A mostly hydrophobic patch with charges along its rim sets a binder two tasks: covering the nonpolar side chains and accommodating the polar ones beside them. The site on this target, a bacterial HTH arsR-type domain-containing protein, was such a patch, with leucines and alanines on helices and charged residues nearby.

Target sequence: MDRLVHPDLKDVSLAAALHALADPVRLDIIARLVECPCLNASTACAGGTPKSTISNHLNVLRAAGLVITTIEGRERINRLRCADFDARFPGLLKSVLANKA

Starting minibinder, 92 residues: SLVESESEKLFRKLLKVGAKEYKKLLKKGKLDDTDEVVDSFIKALKDNGVDDTYIGKAIISLLKNPDHREEVIDVFAEAAKKYADDDDDDDD

Modelled complex:
């Protein structure tokens, strides 16, 4: 299995974090992960979004330090890096989610 | 996607707007993190039609938060360095 690469949050710029948060599909994925902290790709998917598009969005979220993906049995499980992200960008995720919808 | 998305295009437009406003405020010697400076950035975003997007709303929310406004202004400062040639043409 290929190892997923997750950045050290000190290497993530605020601009990259904001870009990752500025897409309605990615915000929906994040909101789902807030409500249910360990989701595979199919359950992280909002209705109407193709699974290949969800995979690309997860790549962007991982690159921005928002998501960690682990292989657990036969599944890829996605979790928010809440503690690490909040330590790097205090209150950012909460502020962005408060403006969702 | 590795191809620039519509959201990425909107974010780049927002950065250029903020960079231009940053340069104006710097020239006036008014660059700090006061409510007046924040309002200038918010007005610039509204005047350029980028405030009513997901990224615009997020930026405005962060600018209104005293704990984050300096970080956002730093994003615009970095954008001002990146887009200097474009902004110089616009200042004529």
């Amino acid at each position: 299995m290929d190892r997923l690469v997750h950045p050290d949050l000190k290497d993530v710029s605020l601009a990259a974090a904001l870009h990752a948060l500025a897409d309605p599909v990615r915000l929906d994925i994040i909101a789902r992960l807030v409500e249910c902290p360990c989701l595979n790709a199919s359950t992280a998917c909002a209705g109407g979004t193709p699974k290949s598009t969800i995979s690309n969005h997860l790549n962007v979220l991982r690159a921005a330090g928002l998501v960690i993906t682990t292989i657990e049995g036969r599944e890829r499980i996605n979790r928010l890096r809440c503690a690490d992200f909040d330590a790097r960008f205090p209150g950012l995720l909460k502020s962005v989610l408060a403006n969702k919808a | 996607s590795l191809v620039e998305s519509e959201s990425e295009k909107l974010f780049r437009k927002l950065l250029k707007v903020g960079a231009k406003e940053y340069k104006k405020l710097l020239k006036k010697g008014k660059l700090d993190d006061t409510d007046e400076v924040v309002d200038s950035f918010i007005k610039a975003l509204k005047d350029n039609g980028v405030d009513d997007t997901y990224i615009g709303k997020a930026i405005i929310s962060l600018l209104k938060n005293p704990d984050h406004r300096e970080e956002v202004i730093d994003v615009f400062a970095e954008a001002a360095k990146k887009y200097a040639d474009d902004d110089d043409d616009d200042d004529d």

All structures and binding outcomes described here were predicted computationally, and none was measured.

In the starting model, binder F11 on helix 1 lay against target L18 and H19. From binder helix 3, I55 and I59 also met target L18, while Y54, K57 and L62 reached target L27, N99 and L92, respectively. From helix 4, binder H68 touched target P90, and binder E71 and V75 rested on target L14. Each variant was built from the running best, and every swap refers to the binder.

## Variant 1

The binder bearing F11→S + S61→Y was predicted to underperform the running best. Binder F11 had covered target L18 and H19, while S61 on helix 3 had only grazed target S95. The variant could not be placed reliably on the target. Lost hydrophobic cover or crowding by the new tyrosine could have been responsible, but the two swaps were not separated. The starting design stayed.

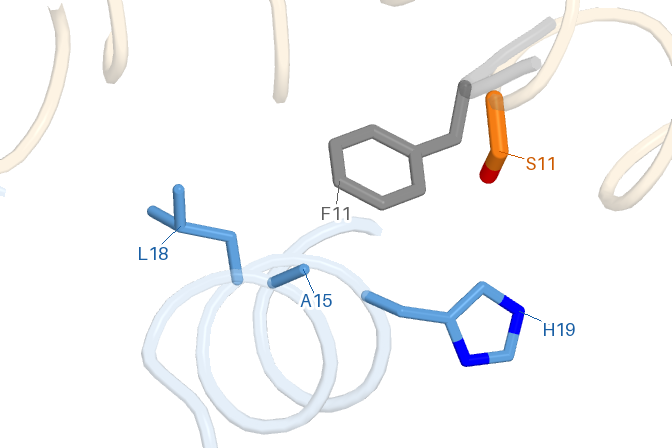
F11→S laid onto the earlier pose near target A15, L18 and H19, with the old side chain gray, the new one orange and target residues blue. In every panel, a dashed line is a polar contact in that particular model; a bond that most other predictions lack is treated as absent in the text.

## Variant 2

For V72→T, the computed binding call was an improvement on the running best. This helix 4 position brushed target L14 both before and after the swap. Threonine keeps the branched shape of valine and trades a methyl for a hydroxyl, which might suit an interface edge, but the contacts did not explain the gain. T72 was carried forward.

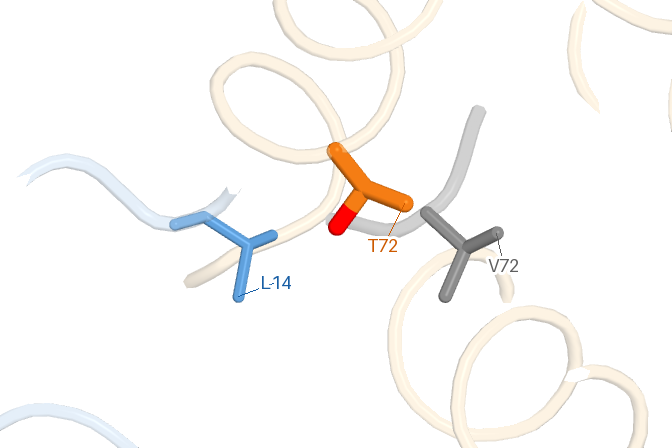
V72→T beside target L14.

## Variant 3

F11→Y left the design an equally good binder in the prediction. In the running best, the helix 1 phenylalanine lay against target L18, H19 and A22. Tyrosine kept target L18 and A22 but gave up H19, which suggested that the histidine contact was dispensable and the added hydroxyl of little net use. The swap was not kept.

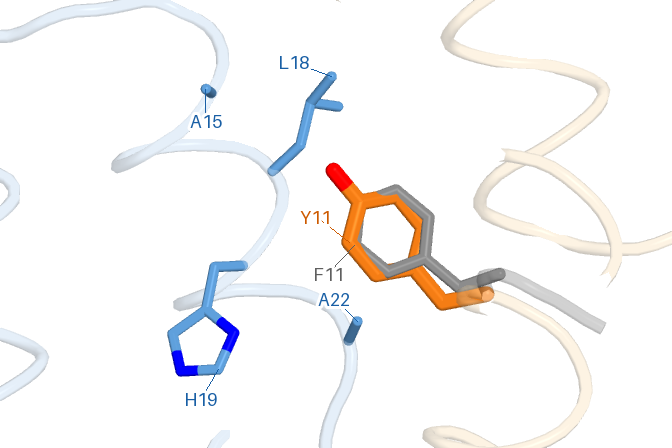
F11→Y with target A15, L18, H19 and A22.

## Variant 4

E71→F weakened predicted binding. On helix 4, binder E71 had done two jobs, resting against target L14 and forming a salt bridge with target R88. No dependable bound arrangement emerged with phenylalanine. The ring could not replace the charge pairing and may have been too bulky for this spot. E71 was retained.

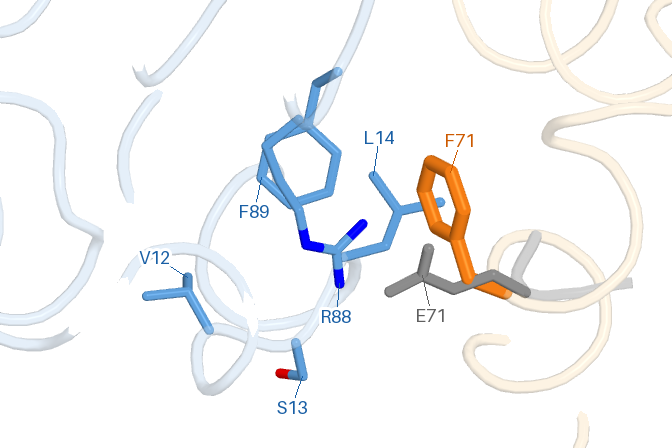
E71→F laid onto the earlier pose, near target L14, R88 and F89.

## Variant 5

With the running best as the baseline, K57→R + I59→K sharply lowered predicted affinity. Both positions lie on helix 3, where K57 had met target N99 and I59 had met target L18. The variant had no trustworthy docked model. Lysine to arginine preserves charge, so the likelier cause was a new charge facing a target leucine, although neither swap was tested alone. Both were dropped.

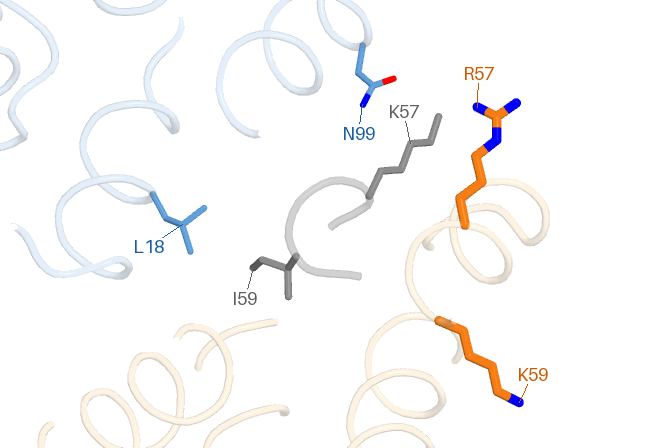
K57→R + I59→K laid onto the earlier pose, with target L18 and N99.

## Variant 6

As a result of F11→V + E71→L, modelled affinity was neither gained nor lost. The smaller V11 kept target L18 but no longer reached H19 or A22. Binder L71 lost the salt bridge and the contact with target L14, and only skimmed target R88 and P90.

Elsewhere, binder S7, I55 and A58 picked up target A22, V96 and S95, respectively, which may have offset the losses. Neither the aromatic ring nor the salt bridge was indispensable in this combination. The running best was unchanged.

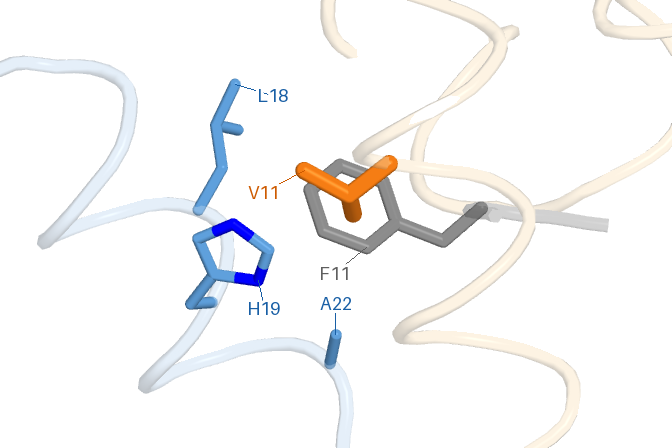
F11→V with target L18, H19 and A22.

## Variant 7

The binder bearing E8→Q + H68→M outperformed the running best by a wide predicted margin. On helix 1, E8 had held a negative charge close to that of target D23, whereas neutral Q8 lightly touched target A22 and D23. On helix 4, H68 had met only target P90, and M68 extended this to target F89.

Relief of charge repulsion and a flexible nonpolar side chain against a hydrophobic loop were both plausible benefits, and this variant could not divide the credit. Both swaps were carried forward.

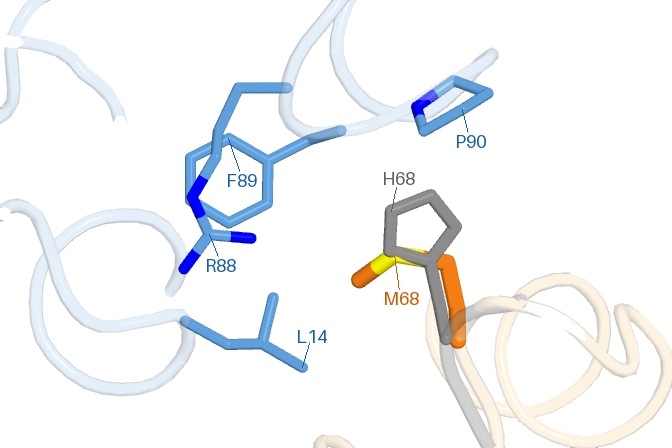
H68→M with target L14, R88, F89 and P90.

## Variant 8

For K20→R + Y54→F, the computed call was weaker binding than the running best. Position 20 on helix 1 had no persistent target contact with either side chain. On helix 3, Y54 had hydrogen-bonded to the backbone of target L21 while nestling among target L27, V96, N99 and K100.

Phenylalanine lost that bond and the target K100 contact, and binder I55 came away from target L21 and A22. The missing hydroxyl, which may have held this part of the helix in place, was the likelier cause. Neither swap was kept.

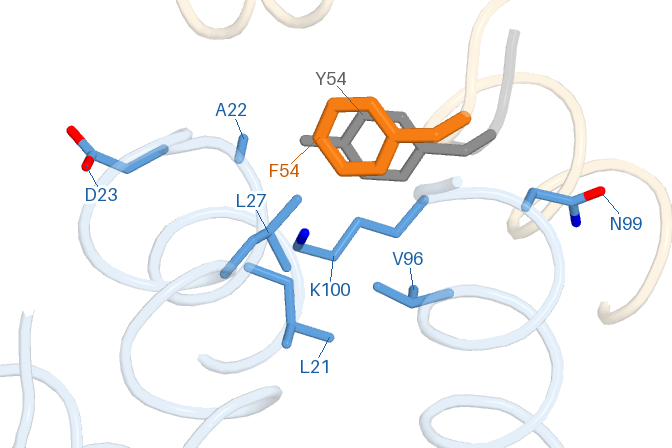
Y54→F with target L21, L27, V96, N99 and K100.

## Variant 9

V38→A + Y54→F left the design a weaker binder in the model. Position 38 on helix 2 made no lasting contact with the target before or after. Binder F54 again lacked the bond to target L21 and the contact with target K100, and binder I55 again lost target L21 and A22. The same losses with a different partner swap strengthened the case for the tyrosine hydroxyl. The variant was set aside.

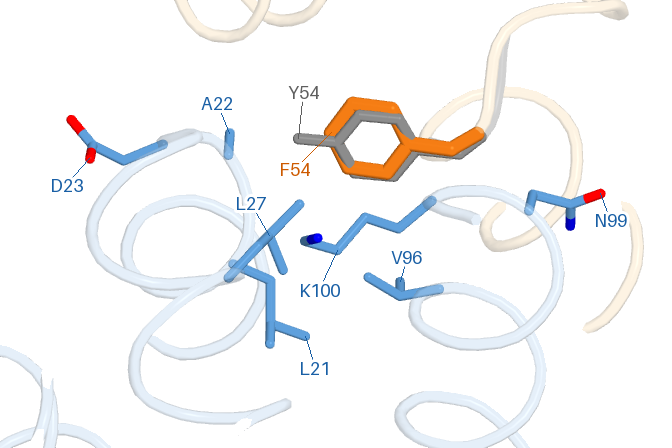
Y54→F among target L21, A22, L27 and K100.

## Variant 10

Q8→E + I55→Q had no appreciable effect on predicted binding. Binder Q8 had brushed target A22 and D23, and the restored glutamate brushed only A22. On helix 3, Q55 gave up the contacts that isoleucine had made with target L21 and A22, while binder V75 gained target L18.

The tolerated return of glutamate hinted that M68 had mattered more in variant 7, though the accompanying swap left that uncertain. Q8 and I55 stayed in the running best.

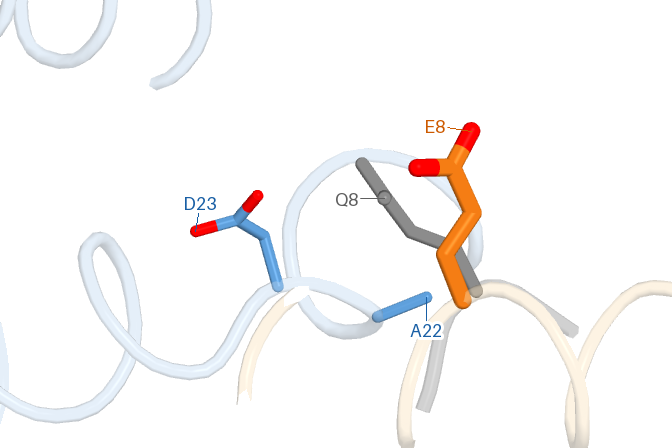
Q8→E beside target A22 and D23.

## Variant 11

Against the running best, L62→K + V75→A greatly lowered computed affinity. L62 on helix 3 had spanned target L14 and L92, and V75 on helix 4 had covered target L14 and A15. The model found no convincing placement for the variant. One swap brought a charge to a hydrophobic surface and the other trimmed its nonpolar cover, so either or both could have done the damage. Both were discarded.

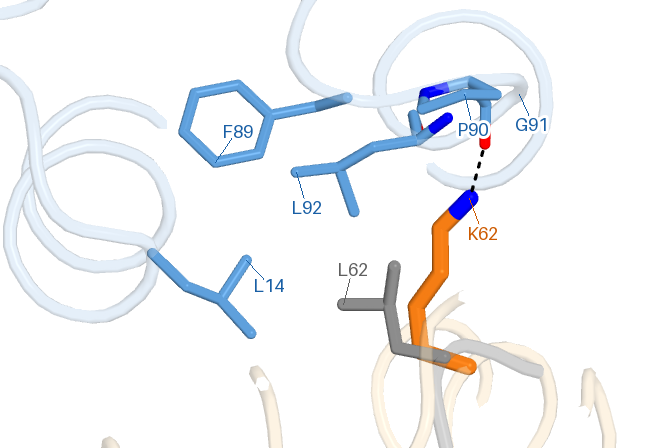
L62→K with target L14, F89, P90 and L92.

## Variant 12

With I55→M + D67→A, predicted affinity was gained. Binder I55 had touched target L21 and A22, whereas M55 settled against target L18, which binder V75 now reached as well. Binder position 67, in a loop, had no stable target contact in either form.

Fuller enclosure of target L18 was one possible explanation, but an indirect effect of removing the loop's negative charge could not be excluded. Both swaps were carried forward.

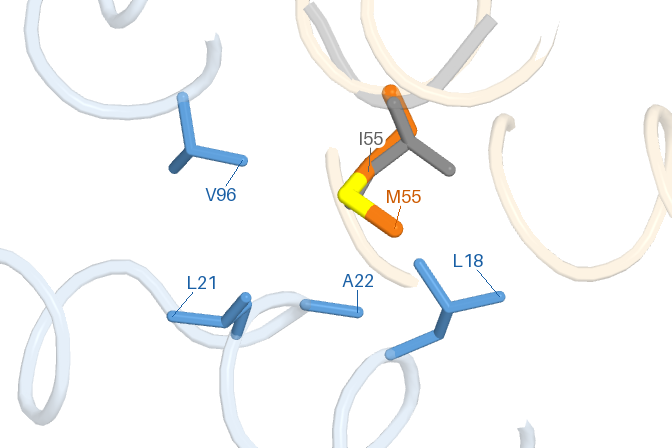
I55→M with target L18, L21, A22 and V96.

## Variant 13

The binder bearing V37→A + D39→K was predicted to perform like the running best. Neither helix 2 position engaged the target consistently, before or after. A smaller side chain and a reversed charge were presumably tolerated because they lay outside the binding face. The swaps were not adopted.

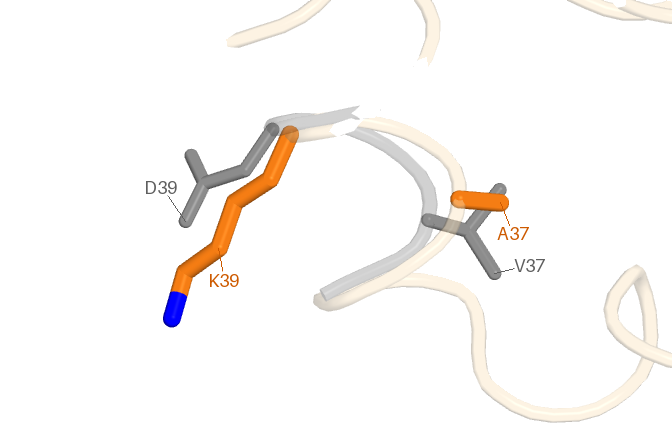
V37→A + D39→K, with no target residue near enough to be drawn.

## Variant 14

For S7→M, the computed binding call was essentially unchanged. Serine on helix 1 had no regular partner on the target, while methionine reached target A22, D23, P24 and L27. Binder M55 also gained target L21 and A22, but binder I59 lost target L18. More contact at the rim may have been cancelled by that central loss, or may simply have been worth little. S7 was retained.

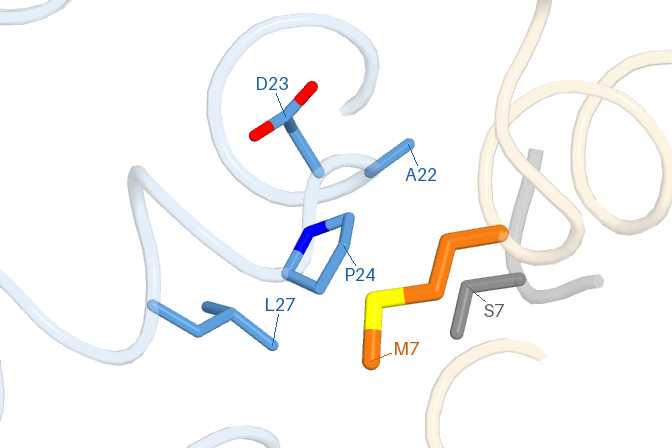
S7→M with target A22, D23, P24 and L27.

## Variant 15

L62→F left the binder about as good as before in the prediction. In the running best, this helix 3 leucine touched only target L14. Phenylalanine kept that contact and added target F89, P90 and L92, while binder M55 gained target L21 and A22. The site appeared to have room for a ring, but leucine seemed to be sufficient. The swap was not kept.

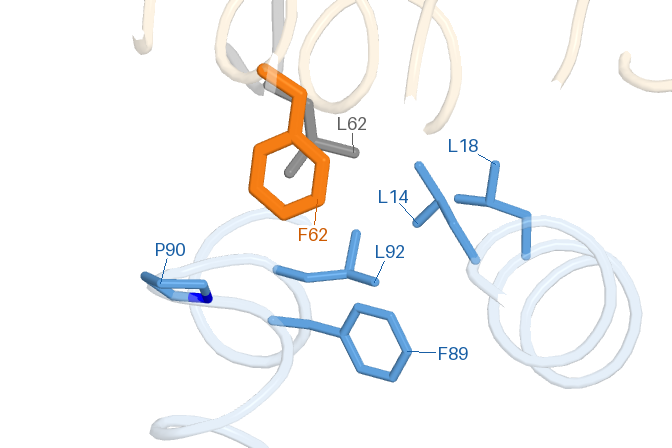
L62→F with target L14, L18, F89, P90 and L92.

## Variant 16

S7→M + Y54→F weakened modelled binding. Binder M7 again reached target A22, D23, P24 and L27, and binder M55 gained target A22. Binder F54 lost the backbone bond to target L21 along with the contacts to target L27 and V96, keeping only N99 and K100.

Because S7→M alone had been neutral in the same background, this comparison pointed to Y54→F. The hydroxyl probably helped to seat the ring as well as supplying a hydrogen bond. The running best stood.

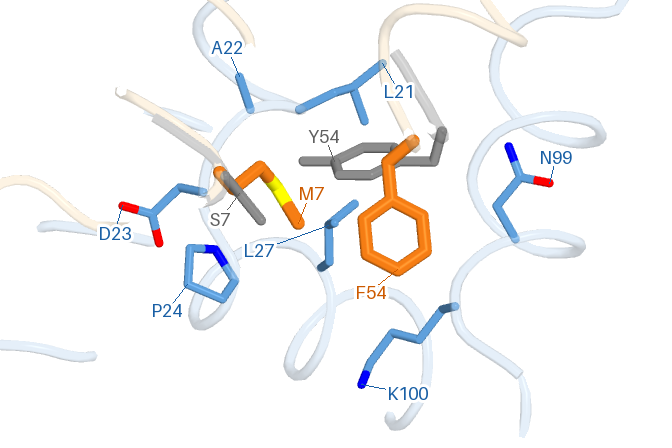
S7→M + Y54→F with target L21, A22, P24, L27, N99 and K100.

## The overall best

Variant 12 was the best design, with much better predicted binding than the start and a confidently modelled interface. It carried E8→Q + I55→M + D67→A + H68→M + V72→T.

Final sequence: SLVESESQKLFRKLLKVGAKEYKKLLKKGKLDDTDEVVDSFIKALKDNGVDDTYMGKAIISLLKNPAMREETIDVFAEAAKKYADDDDDDDD

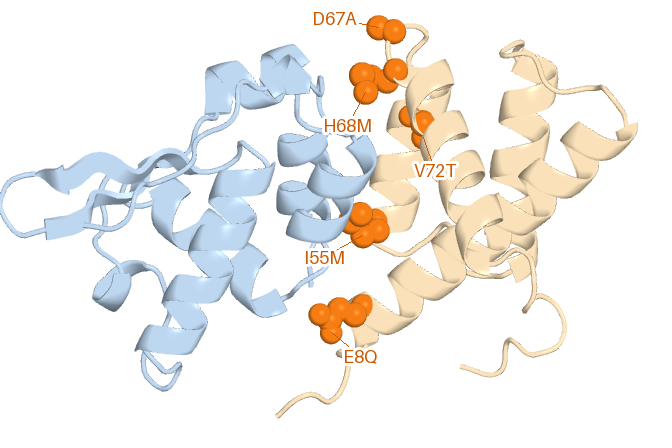
The final complex, with the target pale blue, the binder pale orange and the side chains that differ from the start as orange spheres.

## What the target wants

The predictions favored a nonpolar face over target L14 and L18. In the final model, binder F11, M55, I59 and V75 surrounded target L18, binder L62 and V75 covered target L14, and binder M68 met target P90. There was some latitude in shape, since tyrosine served at binder position 11 and phenylalanine at 62.

Around that face, the predictions favored specific polar partners. The clearest was tyrosine at binder position 54, bonded to the backbone of target L21. Neutral binder Q8 hydrogen-bonded to target D23 in the final model, though its own contribution was never isolated. Binder E71 paired with target R88 and bonded to the backbone of target L14. Phenylalanine there was disfavored, although leucine was tolerated alongside F11→V.

The predictions argued against removing the hydroxyl of binder Y54 and against placing lysine in the hydrophobic face: both of the largest setbacks included one, at binder position 59 or 62, each with a second swap. Larger side chains at binder positions 7 and 62 touched more of the target without improving predicted binding, so added contact alone was a poor reason to keep a swap.